Designing a minibinder against an OmpR/PhoB-type domain-containing protein

An exposed strand edge beside a helix poses a double chemical problem: its backbone groups need hydrogen-bond partners in the proper register, while the nonpolar and charged side chains around it need complementary neighbors. A bacterial OmpR/PhoB-type domain-containing protein presented such a site to a 66-residue minibinder. All structures and outcomes described here were computed, not measured by experiment.

Target sequence: MLILTFEDSEEEILNHIISCVNTGARAFQVIENAKTNLSFNGLEIDNINRLVRKQKQEIDLTFTEFEILYLLANNLGRVFSKEQIYDIVWKESYSGDYNIVMSHIRNLREKIEDNPSKPIYIQTVWGVGYRFNKNLSSGL

Starting binder sequence: MTLTINIERRPLPPSPGGPDHYYFMRLIFARPGRDRLLIIDVEYDSEAVARRRARRVRRYVEELNQ

Predicted complex (target, then binder):
Amino acid sequence: MLILTFEDSEEEILNHIISCVNTGARAFQVIENAKTNLSFNGLEIDNINRLVRKQKQEIDLTFTEFEILYLLANNLGRVFSKEQIYDIVWKESYSGDYNIVMSHIRNLREKIEDNPSKPIYIQTVWGVGYRFNKNLSSGL
Amino acid sequence: MTLTINIERRPLPPSPGGPDHYYFMRLIFARPGRDRLLIIDVEYDSEAVARRRARRVRRYVEELNQ
């Protein structure tokens, strides 16, 4: 659980939002994440606004596509199996059908890669899983 | 303030007399000039309740941004 710190005026806003969502809720949690802006070869990942830009053009990702992209990009070079990606991104497995990760990776590549058949950002490590390319540098 | 809302149906482990699913809602708040996201995760028994609560929060945020 993350502990949030607010200024007094922000606390009132937070309390109002909690009041709006708490009615009829079975549970709720407030989570604070570190904000990062990541940039790789013209791909920009804005975690603050949950925006992705390619060559300054906004790319519309689903919530899950963004979570996968950020997981990989925030851990450059680390190989995640489809099972690991599923467990981290979904938290709770209903079916245990990890093949849905492959579909999301395909859709993500179609949106961010110049050539999805020869991806440079999200790489497959055959027989192991997926990684974000550690050899990309900002400003290229 | 920017608000993104996602709602999805999630399974629950079987329990005697209990539901087999719930609705997970994630609200993601980004404020200009802040380097941290505020995330509120909420669970509901009903999709209708989740969507109604989402509309209330969205309206409130729109009022704040005016």
């Amino acid at each position: 659980m993350l502990i949030l710190t607010f200024e007094d005026s922000e606390e009132e806003i937070l309390n109002h939002i909690i009041s709006c969502v708490n009615t009829g809720a079975r549970a709720f949690q407030v989570i604070e994440n570190a904000k990062t802006n990541l940039s790789f070869n013209g791909l920009e990942i804005d975690n603050i606004n949950r925006l992705v830009r390619k060559q300054k053009q906004e790319i519309d990702l689903t919530f899950t596509e963004f979570e996968i992209l950020y997981l990989l990009a925030n851990n450059l070079g680390r190989v995640f199996s489809k099972e690991q990606i599923y467990d981290i991104v979904w938290k709770e497995s209903y079916s245990g059908d990890y093949n849905i990760v492959m579909s999301h990776i395909r859709n993500l590549r179609e949106k961010i890669e110049d050539n999805p058949s020869k991806p440079i950002y999200i790489q497959t490590v055959w027989g192991v899983g997926y990684r974000f390319n550690k050899n990309l540098s900002s400003g290229l | 303030m920017t608000l993104t809302i996602n709602i999805e149906r999630r399974p629950l482990p079987p329990s005697p007399g209990g539901p087999d699913h719930y609705y997970f809602m994630r609200l993601i708040f980004a404020r200009p000039g802040r380097d941290r996201l505020l995330i509120i995760d909420v669970e509901y028994d009903s999709e209708a309740v989740a969507r109604r609560r989402a509309r209330r929060v969205r309206r409130y945020v729109e009022e704040l941004n005016q």

In the starting model, the binder's third strand paired with the target backbone at Arg26, Ala27, Gln29 and Ile31. Side chains from the binder's sheet and helix covered a target helix bearing Ile13, Ile17 and Val21. Each mutant was made from the best design so far.

R53Y replaced an arginine of the binder helix that rested on target Val21. Relative to the starting design, the edit made a poorer predicted binder and was dropped. The tyrosine touched target Cys20 and Val21, while binder Met25 took over from Leu27 against Val21. The rigid ring may have disturbed the neighboring packing.

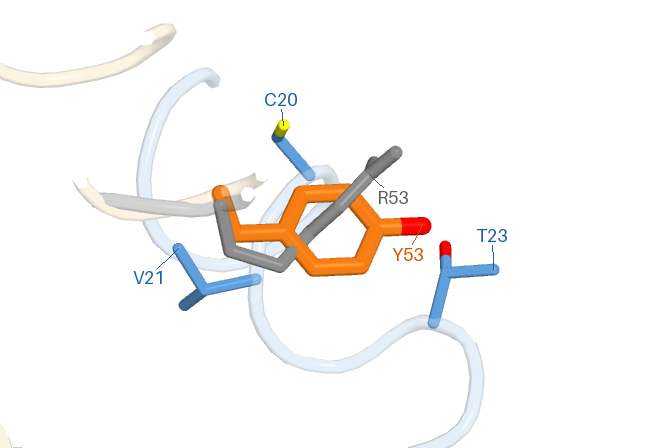
R53Y near target Cys20, Val21 and Thr23, with the old binder laid onto the new pose, the old side chain gray, the new one orange and target residues blue. Dashes in these pictures mark polar contacts in a single prediction; the text follows the consensus of the predictions, so the two can differ.

R34S removed a binder loop arginine that formed a salt bridge with target Glu10. Its computed effect on binding was about neutral, and it was not kept. The serine only grazed target Thr36, but binder Asp35 gained a backbone hydrogen bond to that residue, perhaps offsetting the lost charge pair.

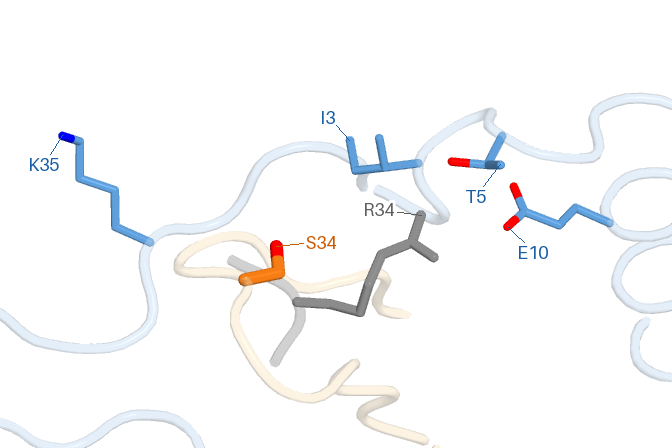
R34S with target Ile3, Thr5, Glu10 and Lys35.

Y44T changed a tyrosine in the binder's third strand that hydrogen-bonded to the backbone of target Val21 and lay against Gly24 and Ala25. Once the edit was made, the predicted interaction was undermined, so tyrosine stayed. The mutant could not be placed reliably on the target. Threonine was probably too short to deliver its hydroxyl to the same spot.

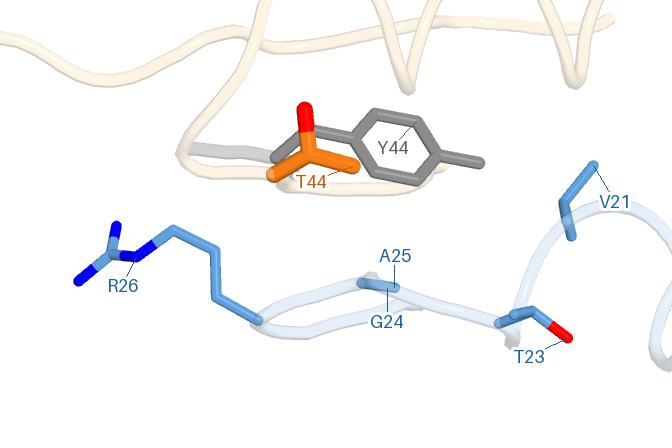
Y44T laid onto the earlier design's pose, near target Val21, Gly24 and Ala25.

R36T shortened a binder loop residue that leaned on target Lys35. The mutant's predicted affinity came out ahead of the starting design's, and the edit was carried forward. Threonine settled against target Asn33 and Ala34, although binder Leu38 lost touch with target Phe6. A compact, neutral side chain may have suited this loop better than a positive charge beside a lysine.

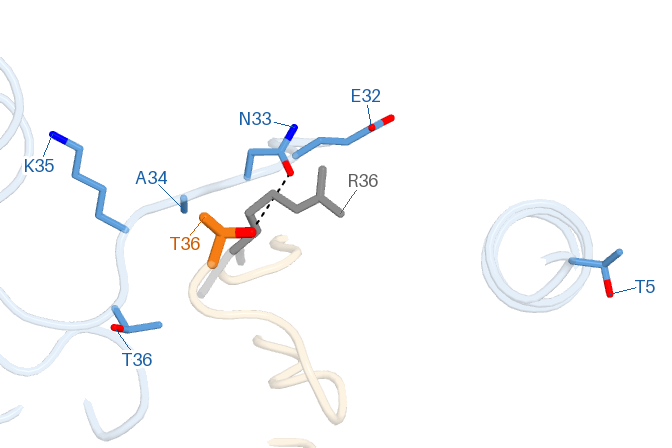
R36T beside target Asn33, Ala34 and Lys35.

R26L altered the binder's own Arg26, on its second strand, which paired with target Glu67 but also sat near the positive charges of target Arg50 and Lys91. Modelled binding strength shrank, and the edit was discarded. Leucine scarcely reached Arg50, and binder Ile39 lost its packing against target Ile31. The salt bridge was perhaps worth more than any relief from repulsion.

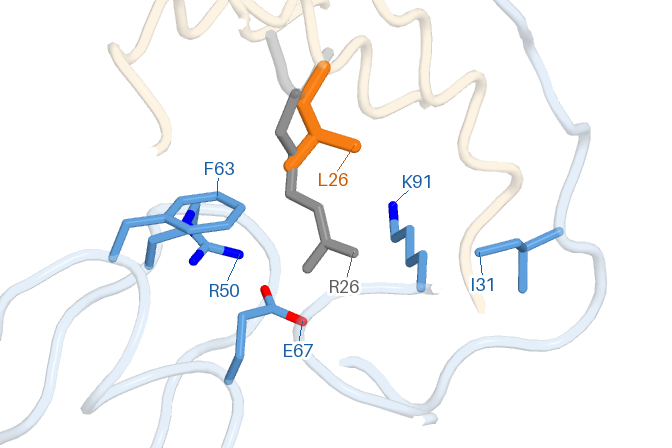
Binder edit R26L among target Arg50, Glu67 and Lys91.

R10P/Y44F changed binder Arg10, which lay on target Phe63 from the first strand, together with Tyr44, the partner of the target's Val21 backbone. The pair was predicted to be unfavorable for binding and was set aside. Proline still met Phe63 and phenylalanine still covered target Gly24 and Ala25, but the hydrogen bond was gone. Either that loss or proline's poor fit in a strand could have been responsible.

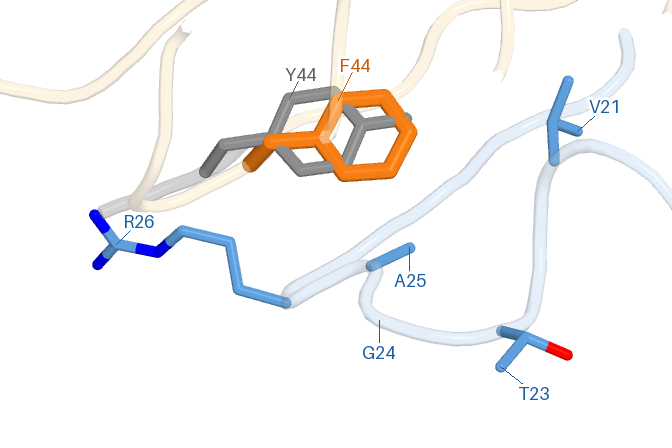
Y44F beside target Val21, Gly24 and Ala25.

Y44N put a small amide in place of the binder ring that spanned target Gly24 and Ala25 to reach Val21. Relative to the best design so far, it made a far poorer predicted binder and was rejected. No dependable bound arrangement emerged, suggesting that hydrogen-bonding ability without the ring's reach and surface was insufficient.

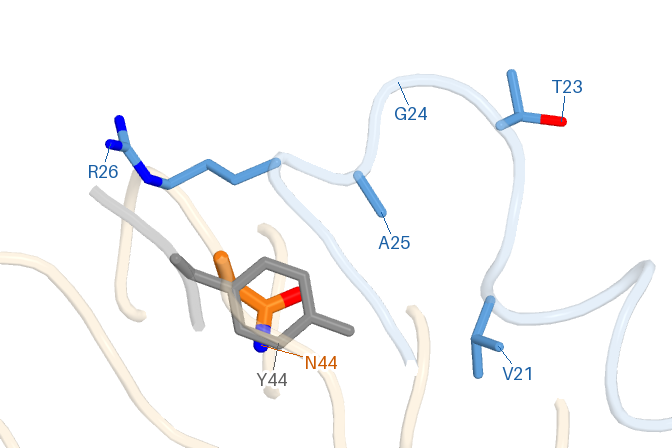
Y44N with target Val21 and the Thr23 to Arg26 segment.

L12P changed a binder loop leucine that only brushed target Arg26 and Glu92. Its effect on binding was computed to be unfavorable, and leucine was retained. Proline made no lasting target contact, and elsewhere the salt bridge from binder Arg34 to target Glu10 disappeared. The local contacts did not explain the result, though proline may have reshaped the loop.

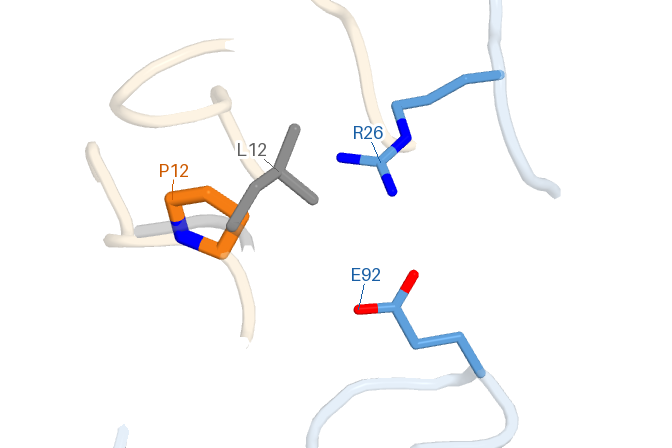
L12P near target Arg26 and Glu92.

I39L rearranged a side chain on the binder's third strand, where isoleucine touched target Ile31 and Ala34 and shared a backbone hydrogen bond with Ile31. With this edit, the predicted interaction was roughly preserved, and the best design so far stood. Leucine kept those contacts and added target Ile48. Losses elsewhere, including the salt bridge from binder Glu43 to target Arg26, may have balanced the gain.

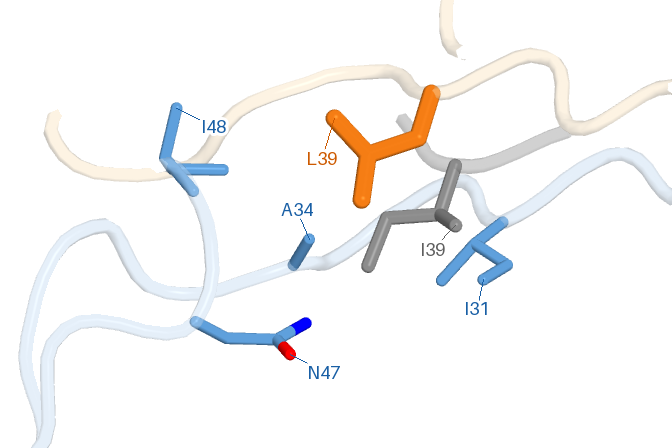
I39L with target Ile31, Ala34 and Ile48.

L64F enlarged a residue of the binder helix that sat against target Ile13. Predicted affinity came out about even with the best design so far, and the edit was not adopted. The ring reached target Ser9 and Glu10 as well as Ile13, while binder Ile40 shifted from target Ile17 to Phe28. The extra bulk seemed to redistribute packing without improving it.

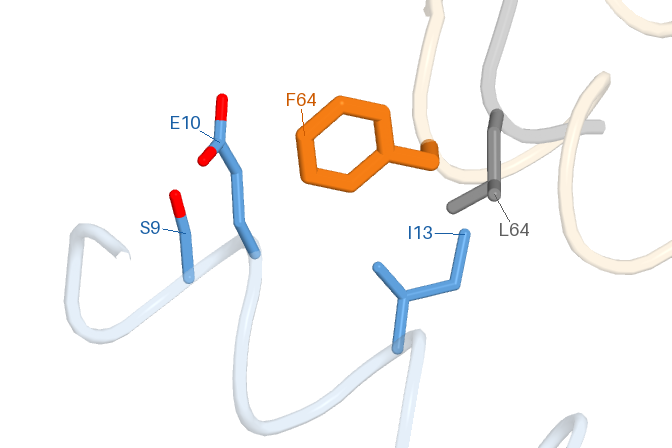
L64F beside target Ser9, Glu10 and Ile13.

L64Q placed a polar amide at the same binder position, where leucine covered target Ile13. For this mutant, computed binding strength shrank sharply, so leucine stayed. Glutamine still touched Ile13, but the binder's Arg34 lost its salt bridge to target Glu10, and its amino terminus paired with target Leu4 and Phe6. Since phenylalanine had been tolerated, a nonpolar side chain probably helped hold this end of the interface in place.

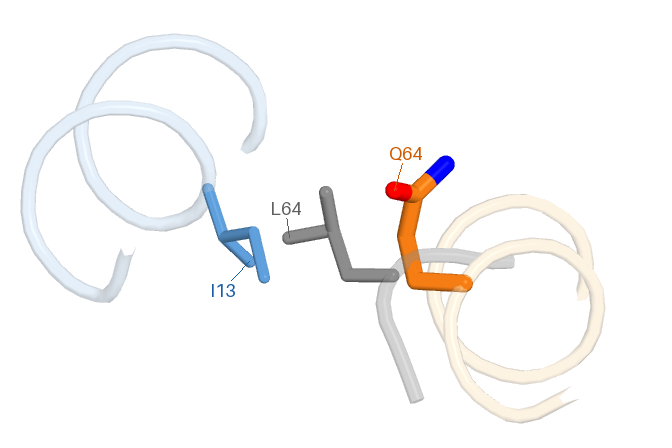
L64Q near target Ile13, with the old binder laid onto the new pose.

Y44K/R56H replaced both the binder tyrosine at target Val21, Gly24 and Ala25 and a binder helix arginine that touched target Cys20. The combination was predicted to be strongly unfavorable for binding and was dropped. Its position on the target was too uncertain to assign contacts. Loss of the tyrosine was a plausible cause, but the histidine's share could not be separated.

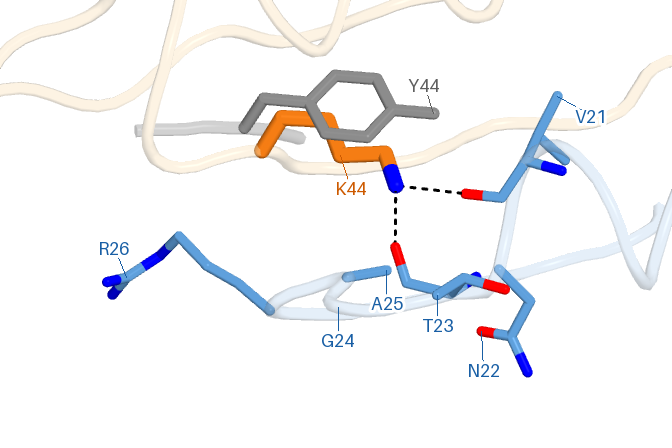
Y44K with target Val21, Asn22, Gly24 and Ala25.

E8Y exchanged a glutamate on the binder's first strand, lying against target Phe63, for an aromatic residue. Relative to the best design so far, it made a better predicted binder, and it was kept alongside R36T. Tyrosine contacted target Phe63 and Arg50 and hydrogen-bonded to the backbone of Asn49. Binder Pro11 and Pro13 also gained contacts with target Phe63 and Tyr86, respectively. The ring probably suited Phe63 better than a carboxylate did, with the hydroxyl adding a polar anchor.

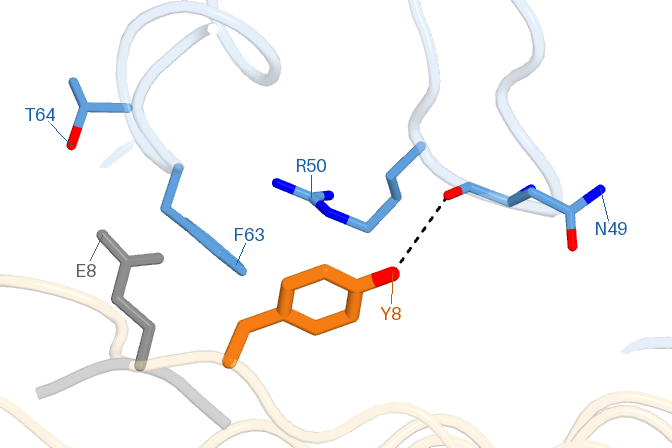
E8Y among target Asn49, Arg50 and Phe63.

L37I changed a binder loop leucine that touched target Lys35 and Ile48 and made a backbone hydrogen bond with Asn33. The computed verdict on binding was essentially neutral, and leucine remained. Isoleucine reproduced all of these contacts, suggesting that the position of the side-chain branch mattered little here.

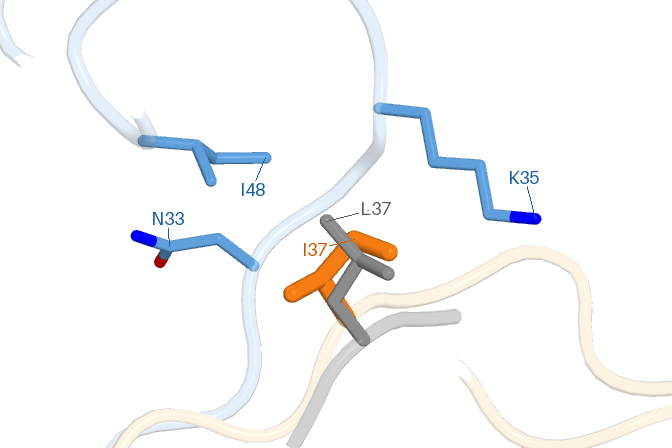
L37I with target Asn33, Lys35 and Ile48.

L27Y/I39L combined edits on the binder's second and third strands. Leu27 by now only skimmed target Val21, while Ile39 touched target Ile48 and paired with the Ile31 backbone. Once both edits were made, the predicted interaction was strengthened, and both were carried forward. Tyr27 packed against Val21, and Leu39 kept the backbone bond while contacting target Ile31, Ala34 and Ile48. Fuller packing was a likely reason. I39L alone had been about neutral, which hinted at a role for Tyr27, but that comparison predated E8Y and the edits may have cooperated.

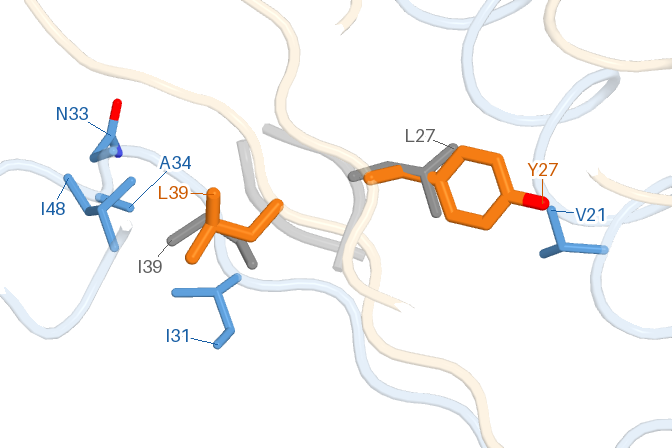
L27Y/I39L with target Val21, Ile31, Ala34 and Ile48.

Y44F, made alone, removed just the hydroxyl of the binder tyrosine that bonded to the backbone of target Val21. Predicted affinity came out far behind the best design so far, and the edit was rejected. The ring still lay on target Gly24 and Ala25, so this mutant gave the clearest indication that the hydrogen bond itself mattered.

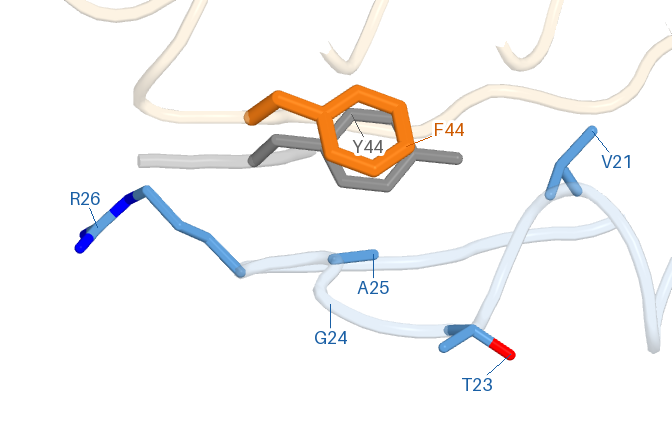
Y44F near target Val21, Thr23, Gly24 and Ala25.

Y44T was then made in the updated binder, whose tyrosine still engaged target Val21, Gly24 and Ala25. Expected binding strength fell steeply, and tyrosine was retained. Threonine lost those contacts and made only glancing contact with target Arg26. The improvements elsewhere apparently could not make up for its short reach.

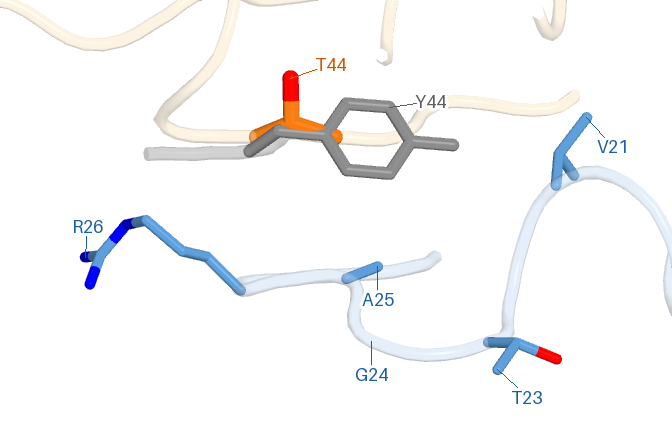
Y44T with target Val21, Gly24, Ala25 and Arg26.

R10K/Y44S changed binder Arg10, which touched target Phe63 and Lys91 near the like charge of target Arg26, along with the tyrosine bonded to target Val21. The pair was predicted to be highly unfavorable for binding and was discarded. Lysine kept only the Phe63 contact, and serine hardly reached target Arg26. The result resembled that of Y44T, although a cost from R10K could not be excluded.

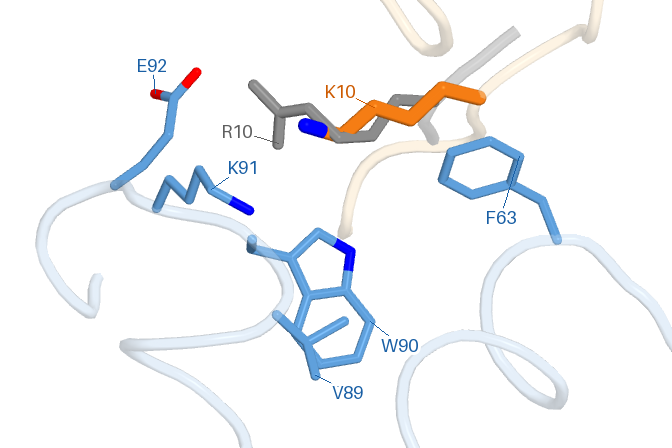
R10K near target Phe63, Trp90 and Lys91.

F29L/R53Q changed a phenylalanine on the binder's second strand that covered target Ile17 and a binder helix arginine that met target Thr23. With both edits, the modelled interaction was about the same as in the best design so far, and neither was adopted. Leucine still touched Ile17 and glutamine still touched Thr23. Both substitutions seemed tolerable, though opposing effects could have cancelled.

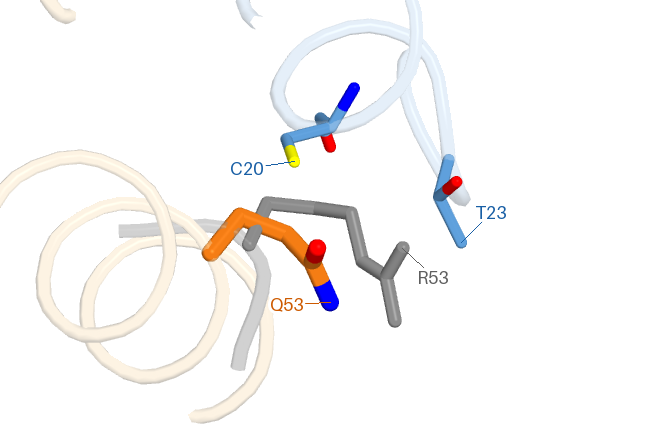
R53Q beside target Cys20 and Thr23.

The best design overall carried E8Y/L27Y/R36T/I39L. It was predicted to bind far better than the starting design, and its interface was modelled with confidence.

Final binder sequence: MTLTINIYRRPLPPSPGGPDHYYFMRYIFARPGRDTLLLIDVEYDSEAVARRRARRVRRYVEELNQ

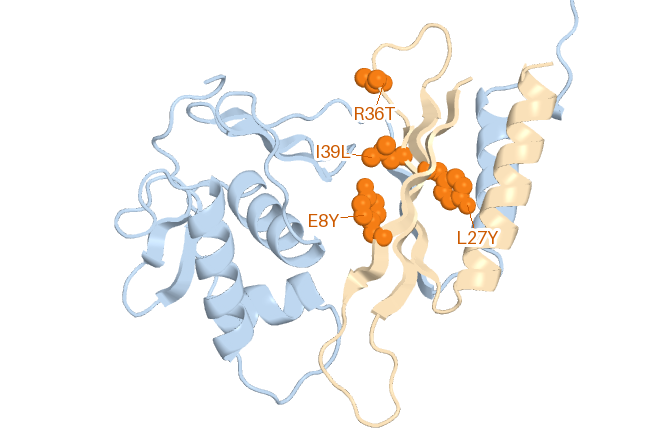
The whole final complex, with the target pale blue, the binder pale orange and side chains that differ from the start shown as orange spheres.

Taken together, the predictions favored a binder that paired its third strand with the target's strand edge through positions 39, 41 and 43, and followed that pairing with Tyr44. This tyrosine appeared to need both its ring, over target Gly24 and Ala25, and its hydroxyl, at the Val21 backbone. Along the target helix, the favored binder surface was aromatic or aliphatic: Tyr27 against target Val21, phenylalanine or possibly leucine at 29 against Ile17, and leucine or phenylalanine at 64 against Ile13. Elsewhere, the models preferred tyrosine at binder position 8, beside target Arg50 and Phe63, and a small, neutral threonine at 36. Either leucine or isoleucine served at binder positions 37 and 39, near target Ile48.

The predictions argued against every tested replacement of binder Tyr44, a polar glutamine at 64, tyrosine at 53, proline at 12, and leucine in place of binder Arg26. Added contacts alone did not reliably raise predicted affinity, so each local gain had to be weighed against what shifted across the rest of the interface.